# Mutating a nanobody against a PemK family regulator

The starting design is a 124-residue nanobody, modelled with all three CDR loops and part of its framework against a PemK family transcriptional regulator from Bacillaceae.

Starting nanobody: EVQLVESGGGLVQPGGSLRLSCAASGRSVGVVYMGWYRQAPGKGRELVAGITSDGSRTGYADSVKGRFTISRDNAKNTLYLQMNSLRPEDTAVYYCAFKVVRPNELGIYFYRYWGQGTLVTVSS

Target, possibly one domain of the protein: MIKTVKRGEVYLANMDTDVQGVLIVQNNRGNLFSPTTIVLEIKDTKIDYFSLRTIDKSRLIKRVGQLSTYQMQQVSENMTAVILGVREPALV

Predicted complex (target, then binder):
Amino acid sequence: MIKTVKRGEVYLANMDTDVQGVLIVQNNRGNLFSPTTIVLEIKDTKIDYFSLRTIDKSRLIKRVGQLSTYQMQQVSENMTAVILGVREPALV
Amino acid sequence: EVQLVESGGGLVQPGGSLRLSCAASGRSVGVVYMGWYRQAPGKGRELVAGITSDGSRTGYADSVKGRFTISRDNAKNTLYLQMNSLRPEDTAVYYCAFKVVRPNELGIYFYRYWGQGTLVTVSS
């Protein structure tokens, strides 16, 4: 059973009807002390920012990777835009 | 680029057994999960059993726990499903699938490859 997870890790997880990739997005204080974690589902080739879920850690099957600090910065910016309704700056 | 071919399906009486095989060929780099799915007529495809590529974890649908066993032989690049105590409700086309991870600088991508399926009929 997976006991400790870190923000930015990617797992295979049992999501009831199928096994899916998930990205851990809960902060690591929460990850240390909670039996649950917060994930975004990875659907096919992209992170689904509309599939934010709290799941029991027992659903996690195996760690399959980890996003870099740079990739997680992009994840955090996208979550801010999608979930909190803050528009990203237009950059050139 | 992974090609999967299922075999071992057929007609069997209730209470009988079958062993399905899934032979994989082509590039298997990045395979993280292998599973057996089934689709009964008029129903959606459902996960029946799965195994991680290193064999460390297995999982089963509640409807088959204790009756079905997933296993693999990496030397032969083959996935198996031993099906015991078969019931008419197990009648379906059975598919194997491999899930492949492709990490890169932009993210982590998942692809799934399917076989063509093998029919299992459990005749009451």

Numbering is sequential along each chain, and residues are the nanobody's unless marked as the target's. In CDR1, V32 and Y33 cover a hydrophobic patch of target L12, V19 and V64. In CDR2, D54 forms a salt bridge with target K62, while R57 meets target I61. CDR3 reaches across target V10, I42, T45 and Q71. Its R112 joins framework Y37 and L47 around target D18.

All structures and binding effects here are computed, not measured. Each trial is compared with the baseline, the best design so far.

## Trial 1: Y33M

Does Y33M gain or lose predicted affinity? It loses a great deal. Y33 rests against target L12 and V19, whereas the methionine variant cannot be placed reliably on the target. The broad ring may help seat CDR1.

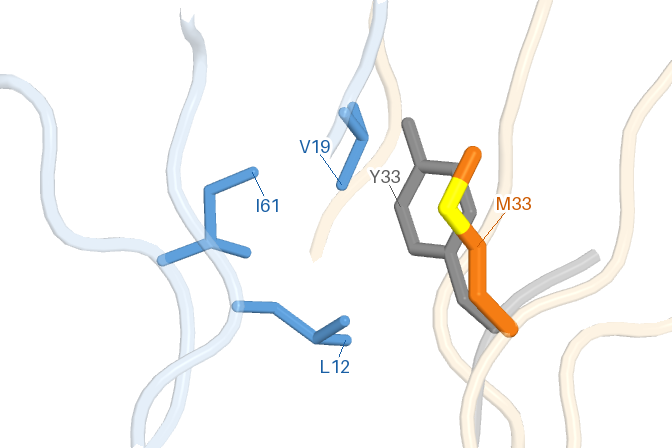
Y33M near target L12, V19 and I61, with the old side chain gray, the new one orange and target residues blue. Here and below, any dashes link polar atoms that lie close in one sampled model; some don't hold up in repeat predictions, and the text doesn't count them.

## Trial 2: L106N

What is the computed verdict on L106N? Neutral. Both leucine and asparagine at this CDR3 position only graze target Q71, suggesting that hydrophobicity matters little here. L106 stays.

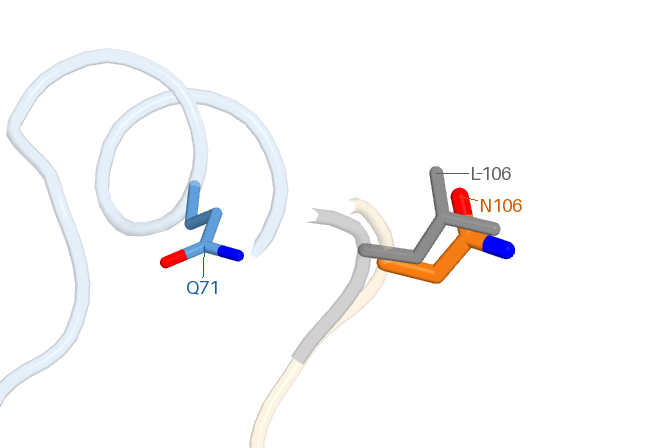
L106N beside target Q71.

## Trial 3: P103F

Is predicted binding increased, decreased or unchanged by P103F? Increased, and the mutation joins the baseline. This CDR3 proline has no lasting contact, while phenylalanine lies against target G65. Among other shifts, K99 gains a hydrogen bond to the target V19 backbone, and F110 loses its backbone bond to target D44. Either the new ring or a less constrained loop could be responsible.

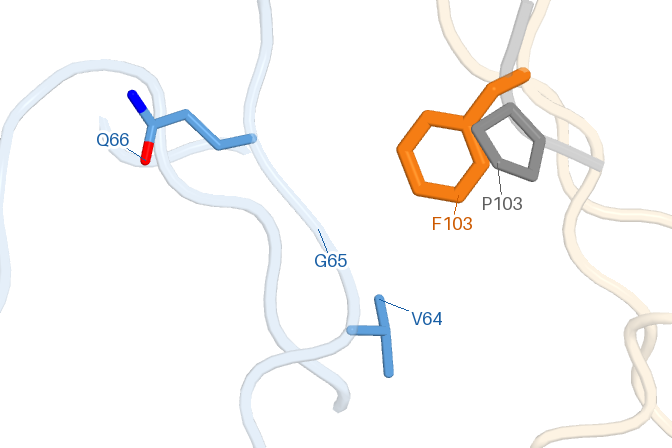
P103F with target V64, G65 and Q66.

## Trial 4: F103S

Does F103S leave modelled binding unchanged? Yes, roughly, and F103 stays. Serine gives up the contact with target G65, but I108 settles against target G65 and Q66. The earlier gain may therefore owe more to removing proline than to adding a ring.

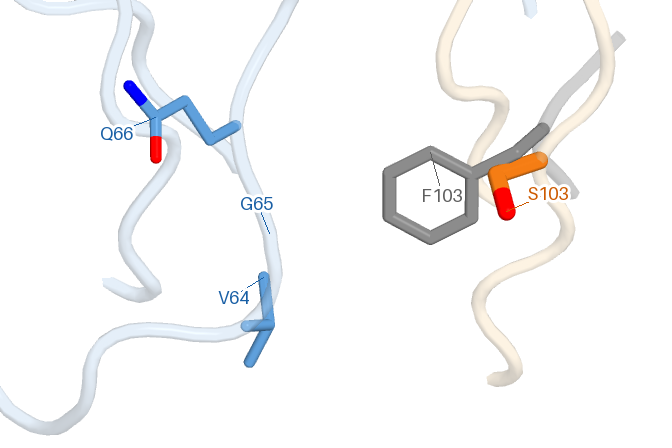
F103S with target V64, G65 and Q66.

## Trial 5: L106F and Y111M

In which direction do L106F and Y111M push predicted binding? Downward. Position 106 still only brushes target Q71, but methionine loses the contact Y111 makes with target T45. N104 also loses its backbone hydrogen bond to target Q71. This trial cannot separate the two CDR3 mutations, and neither is kept.

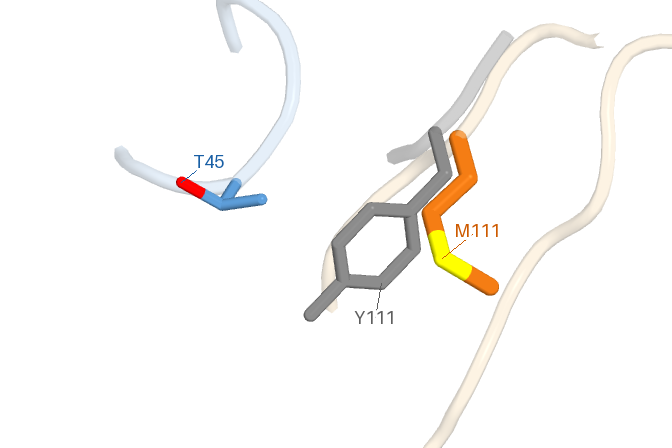
Y111M beside target T45.

## Trial 6: Y33L and S56G

Is it true that Y33L with S56G would leave binding unaffected? No, it is predicted to drop sharply. Leucine still reaches target L12 and V19, while glycine removes a faint CDR2 contact with target K62. Together with Y33M, this suggests that position 33 needs more than hydrophobicity, although glycine may also loosen CDR2.

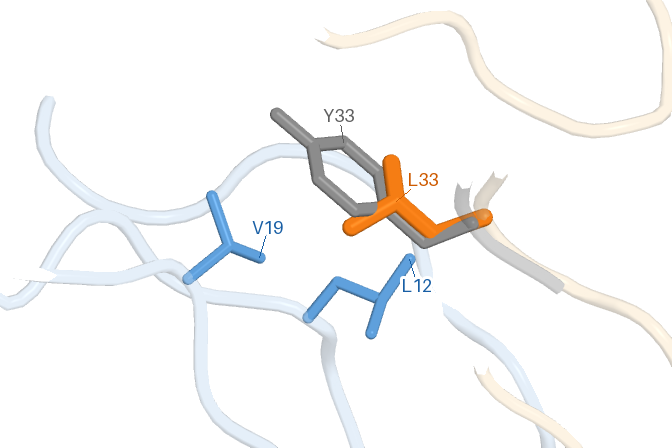
Y33L with target L12 and V19.

## Trial 7: F110M

Is F110M expected to gain or lose affinity? It gains, and becomes the baseline. Methionine keeps this CDR3 position's contacts with target G21 and I42, along with a backbone hydrogen bond to target T45, but no longer reaches target V10. A flexible chain may fit better, though the contacts alone do not explain the gain.

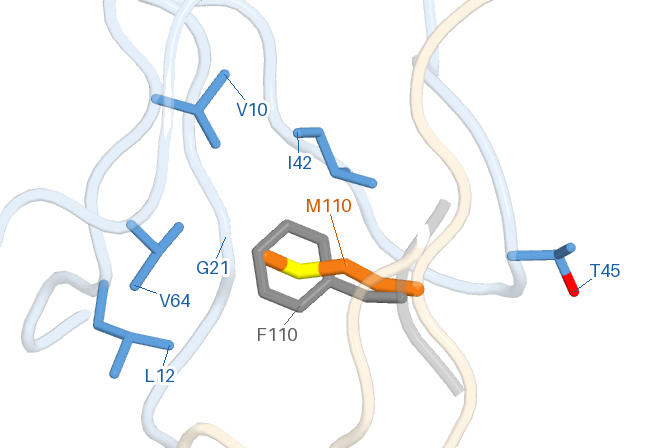
F110M among target V10, G21, I42 and T45.

## Trial 8: R57Y

What is the predicted verdict on R57Y? Beneficial, so it is carried forward. In CDR2, arginine lies against target I61 and hydrogen-bonds to its backbone. Tyrosine keeps only the packing, so its ring may suit this nonpolar strand residue well enough to outweigh the lost bond.

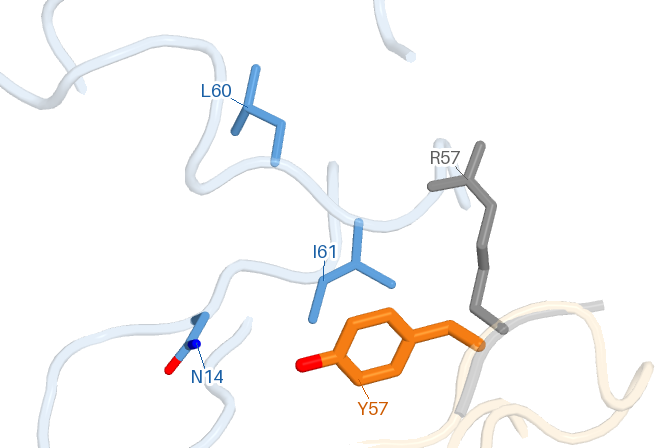
R57Y with target N14, L60 and I61.

## Trial 9: S53W and Y109R

Do S53W and Y109R increase predicted binding, decrease it or leave it unchanged? It is about unchanged, and neither is kept. Position 53 in CDR2 finds no stable partner with either residue. In CDR3, arginine lies along target T45 and K46 as tyrosine does, perhaps using the nonpolar part of its chain.

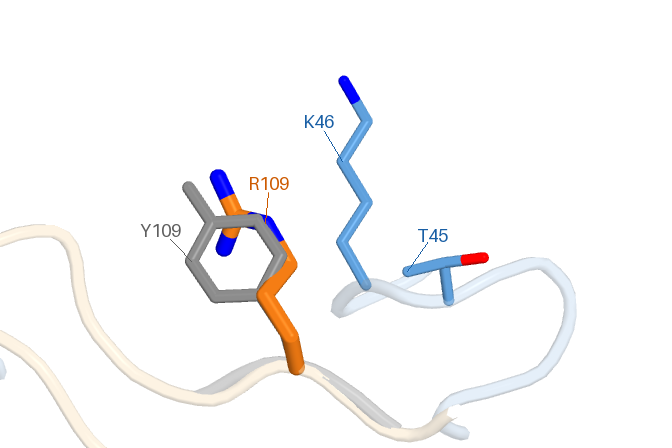
Y109R with target T45 and K46.

## Trial 10: E105D

Does E105D leave computed binding unchanged? Yes, essentially. This CDR3 residue hydrogen-bonds to Q71 on a target helix through its backbone, which probably explains why a shorter side chain serves equally well.

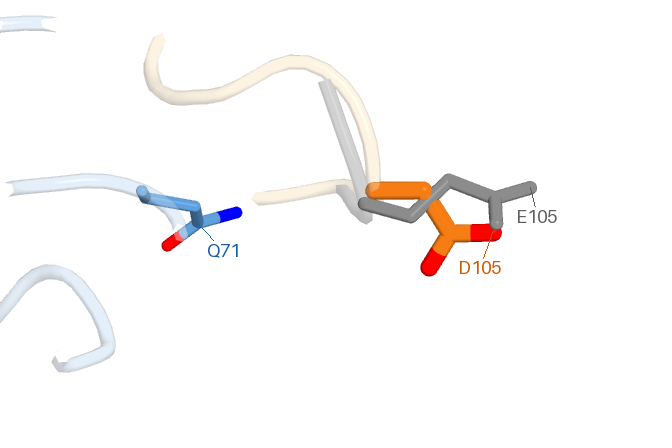
E105D beside target Q71.

## Trial 11: L106R

Which way does L106R push modelled binding? Nowhere; it stays about level. Arginine skims target Q71 just as leucine does, again suggesting a peripheral position.

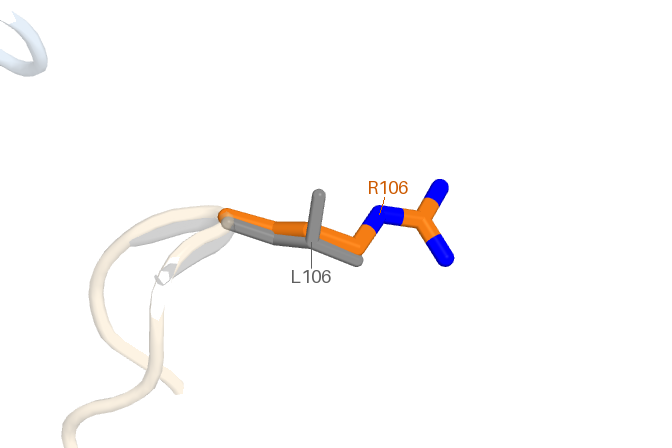
L106R, with no target residue near enough to draw.

## Trial 12: S53E

Would S53E leave predicted binding unaffected? Yes, essentially. Neither serine nor glutamate holds a contact with the target, so the added charge apparently goes unused.

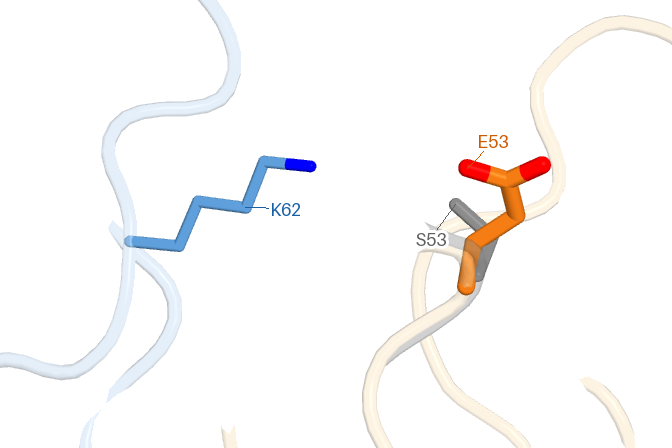
S53E with target K62.

## Trial 13: Y109F

Does Y109F gain or lose computed affinity? Neither; it is roughly conserved. Phenylalanine retains the contacts with target loop residues T45 and K46, so the tyrosine hydroxyl seems dispensable.

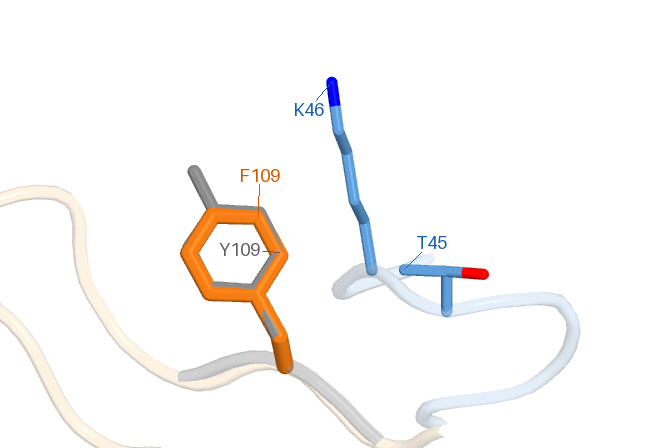
Y109F with target T45 and K46.

## Trial 14: Y111E

What is the modelled verdict on Y111E? Detrimental. Glutamate still meets target T45, but F103 loses contact with target V10. The tyrosine ring may support the shape of CDR3 in a way that a charged, flexible chain cannot.

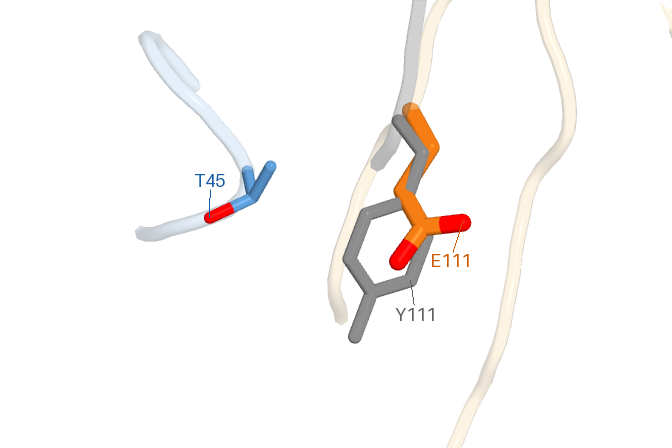
Y111E beside target T45.

## Trial 15: K99L and I108V

Is expected binding increased, decreased or unchanged by K99L with I108V? Increased, and both CDR3 mutations enter the baseline. Leucine, like lysine, lightly touches target L12 and V19. Valine keeps isoleucine's contacts with target V10, I42, I47 and L67, and R112 gains a hydrogen bond to the target V19 backbone. Removing a charge beside a nonpolar patch could help, as could a smaller side chain at 108, but neither is tested alone.

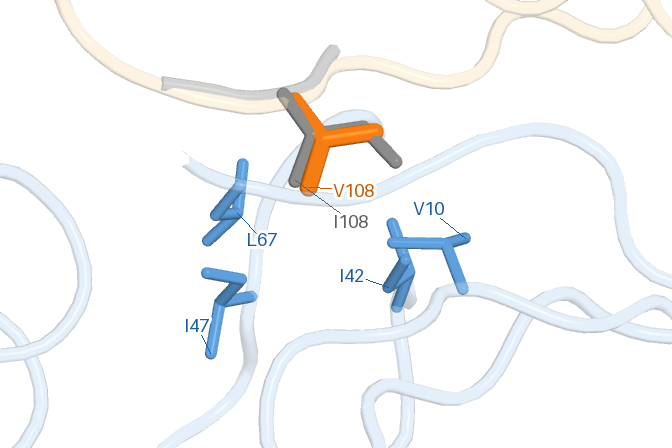
I108V among target V10, I42, I47 and L67.

## Trial 16: F103L and Y109L

Do F103L and Y109L leave predicted binding unchanged? No, it goes down. F103 now spans target V10 and V64 through L67, whereas leucine reaches only target G65. L109 keeps target T45 but loses target K46. Reduced packing is a plausible cause, though serine's earlier tolerance at 103 cautions against blaming that position alone.

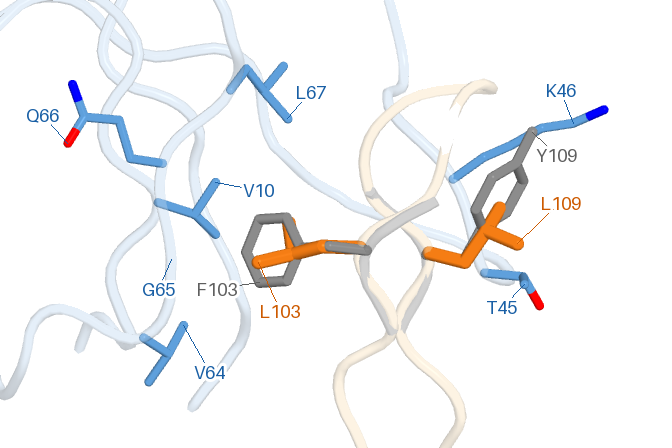
F103L and Y109L with target V10, T45, K46 and V64 through L67.

## Trial 17: G107H

In which direction does G107H move computed binding? Downward. This CDR3 glycine brushes target L67 and Q71, and histidine only the latter. F103 also loses target Q66, and V108 loses target V10. The loop may need glycine's small size or backbone freedom to seat these neighbors.

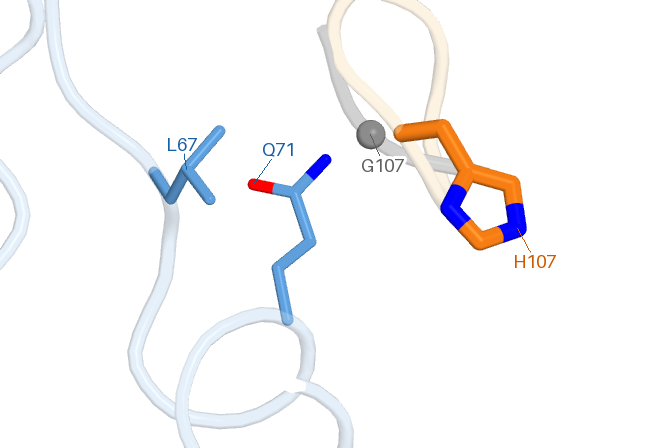
G107H with target L67 and Q71.

## Trial 18: Y109H

Is it true that Y109H would leave modelled binding unaffected? Yes, essentially, and Y109 stays. Histidine preserves the contacts with target T45 and K46, a surface that seems to accept varied chemistry.

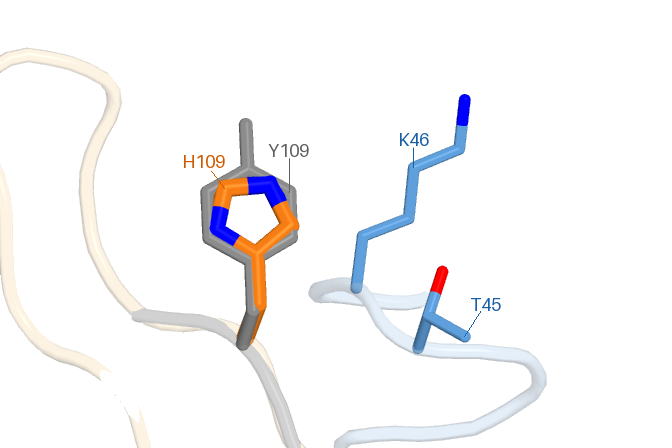
Y109H with target T45 and K46.

## R57Y, K99L, P103F, I108V and F110M together

The best design carries these five mutations and is predicted to be far better than the start, with a confidently modelled interface.

Final nanobody: EVQLVESGGGLVQPGGSLRLSCAASGRSVGVVYMGWYRQAPGKGRELVAGITSDGSYTGYADSVKGRFTISRDNAKNTLYLQMNSLRPEDTAVYYCAFLVVRFNELGVYMYRYWGQGTLVTVSS

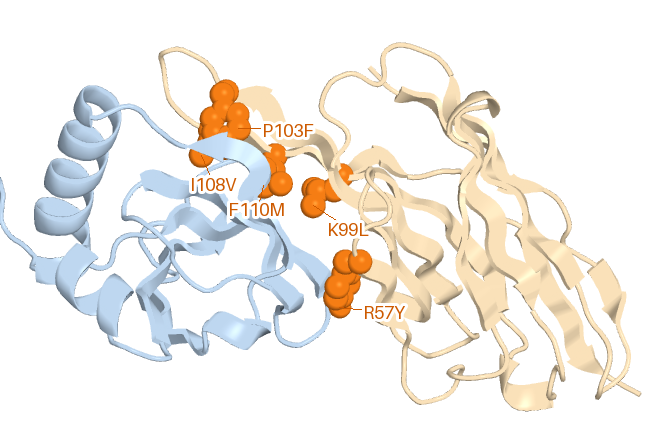
The final complex, with the target pale blue, the nanobody pale orange and side chains that differ from the start as orange spheres.

## What this target wants from a binder

The predictions favor nonpolar coverage of the target's strands: V32 and Y33 over target L12, tyrosine at 57 against target I61, and methionine at 110 against target G21 and I42. F103 and V108 cover target V10 and L67, with V108 favored in combination with L99. Around this core, Y111 meets target T45, D54 and R112 pair with target K62 and D18, and the backbone at 104 and 105 bonds to target Q71. The salt bridges are present in both the starting and final designs but are not tested by mutation.

Positions 53, 105, 106 and 109 accept some substitutions without predicted benefit. The predictions argue against proline at 103, a bulky residue at 107, replacing the tyrosines at 33 or 111 with nonaromatic side chains, and trimming both 103 and 109 to leucine.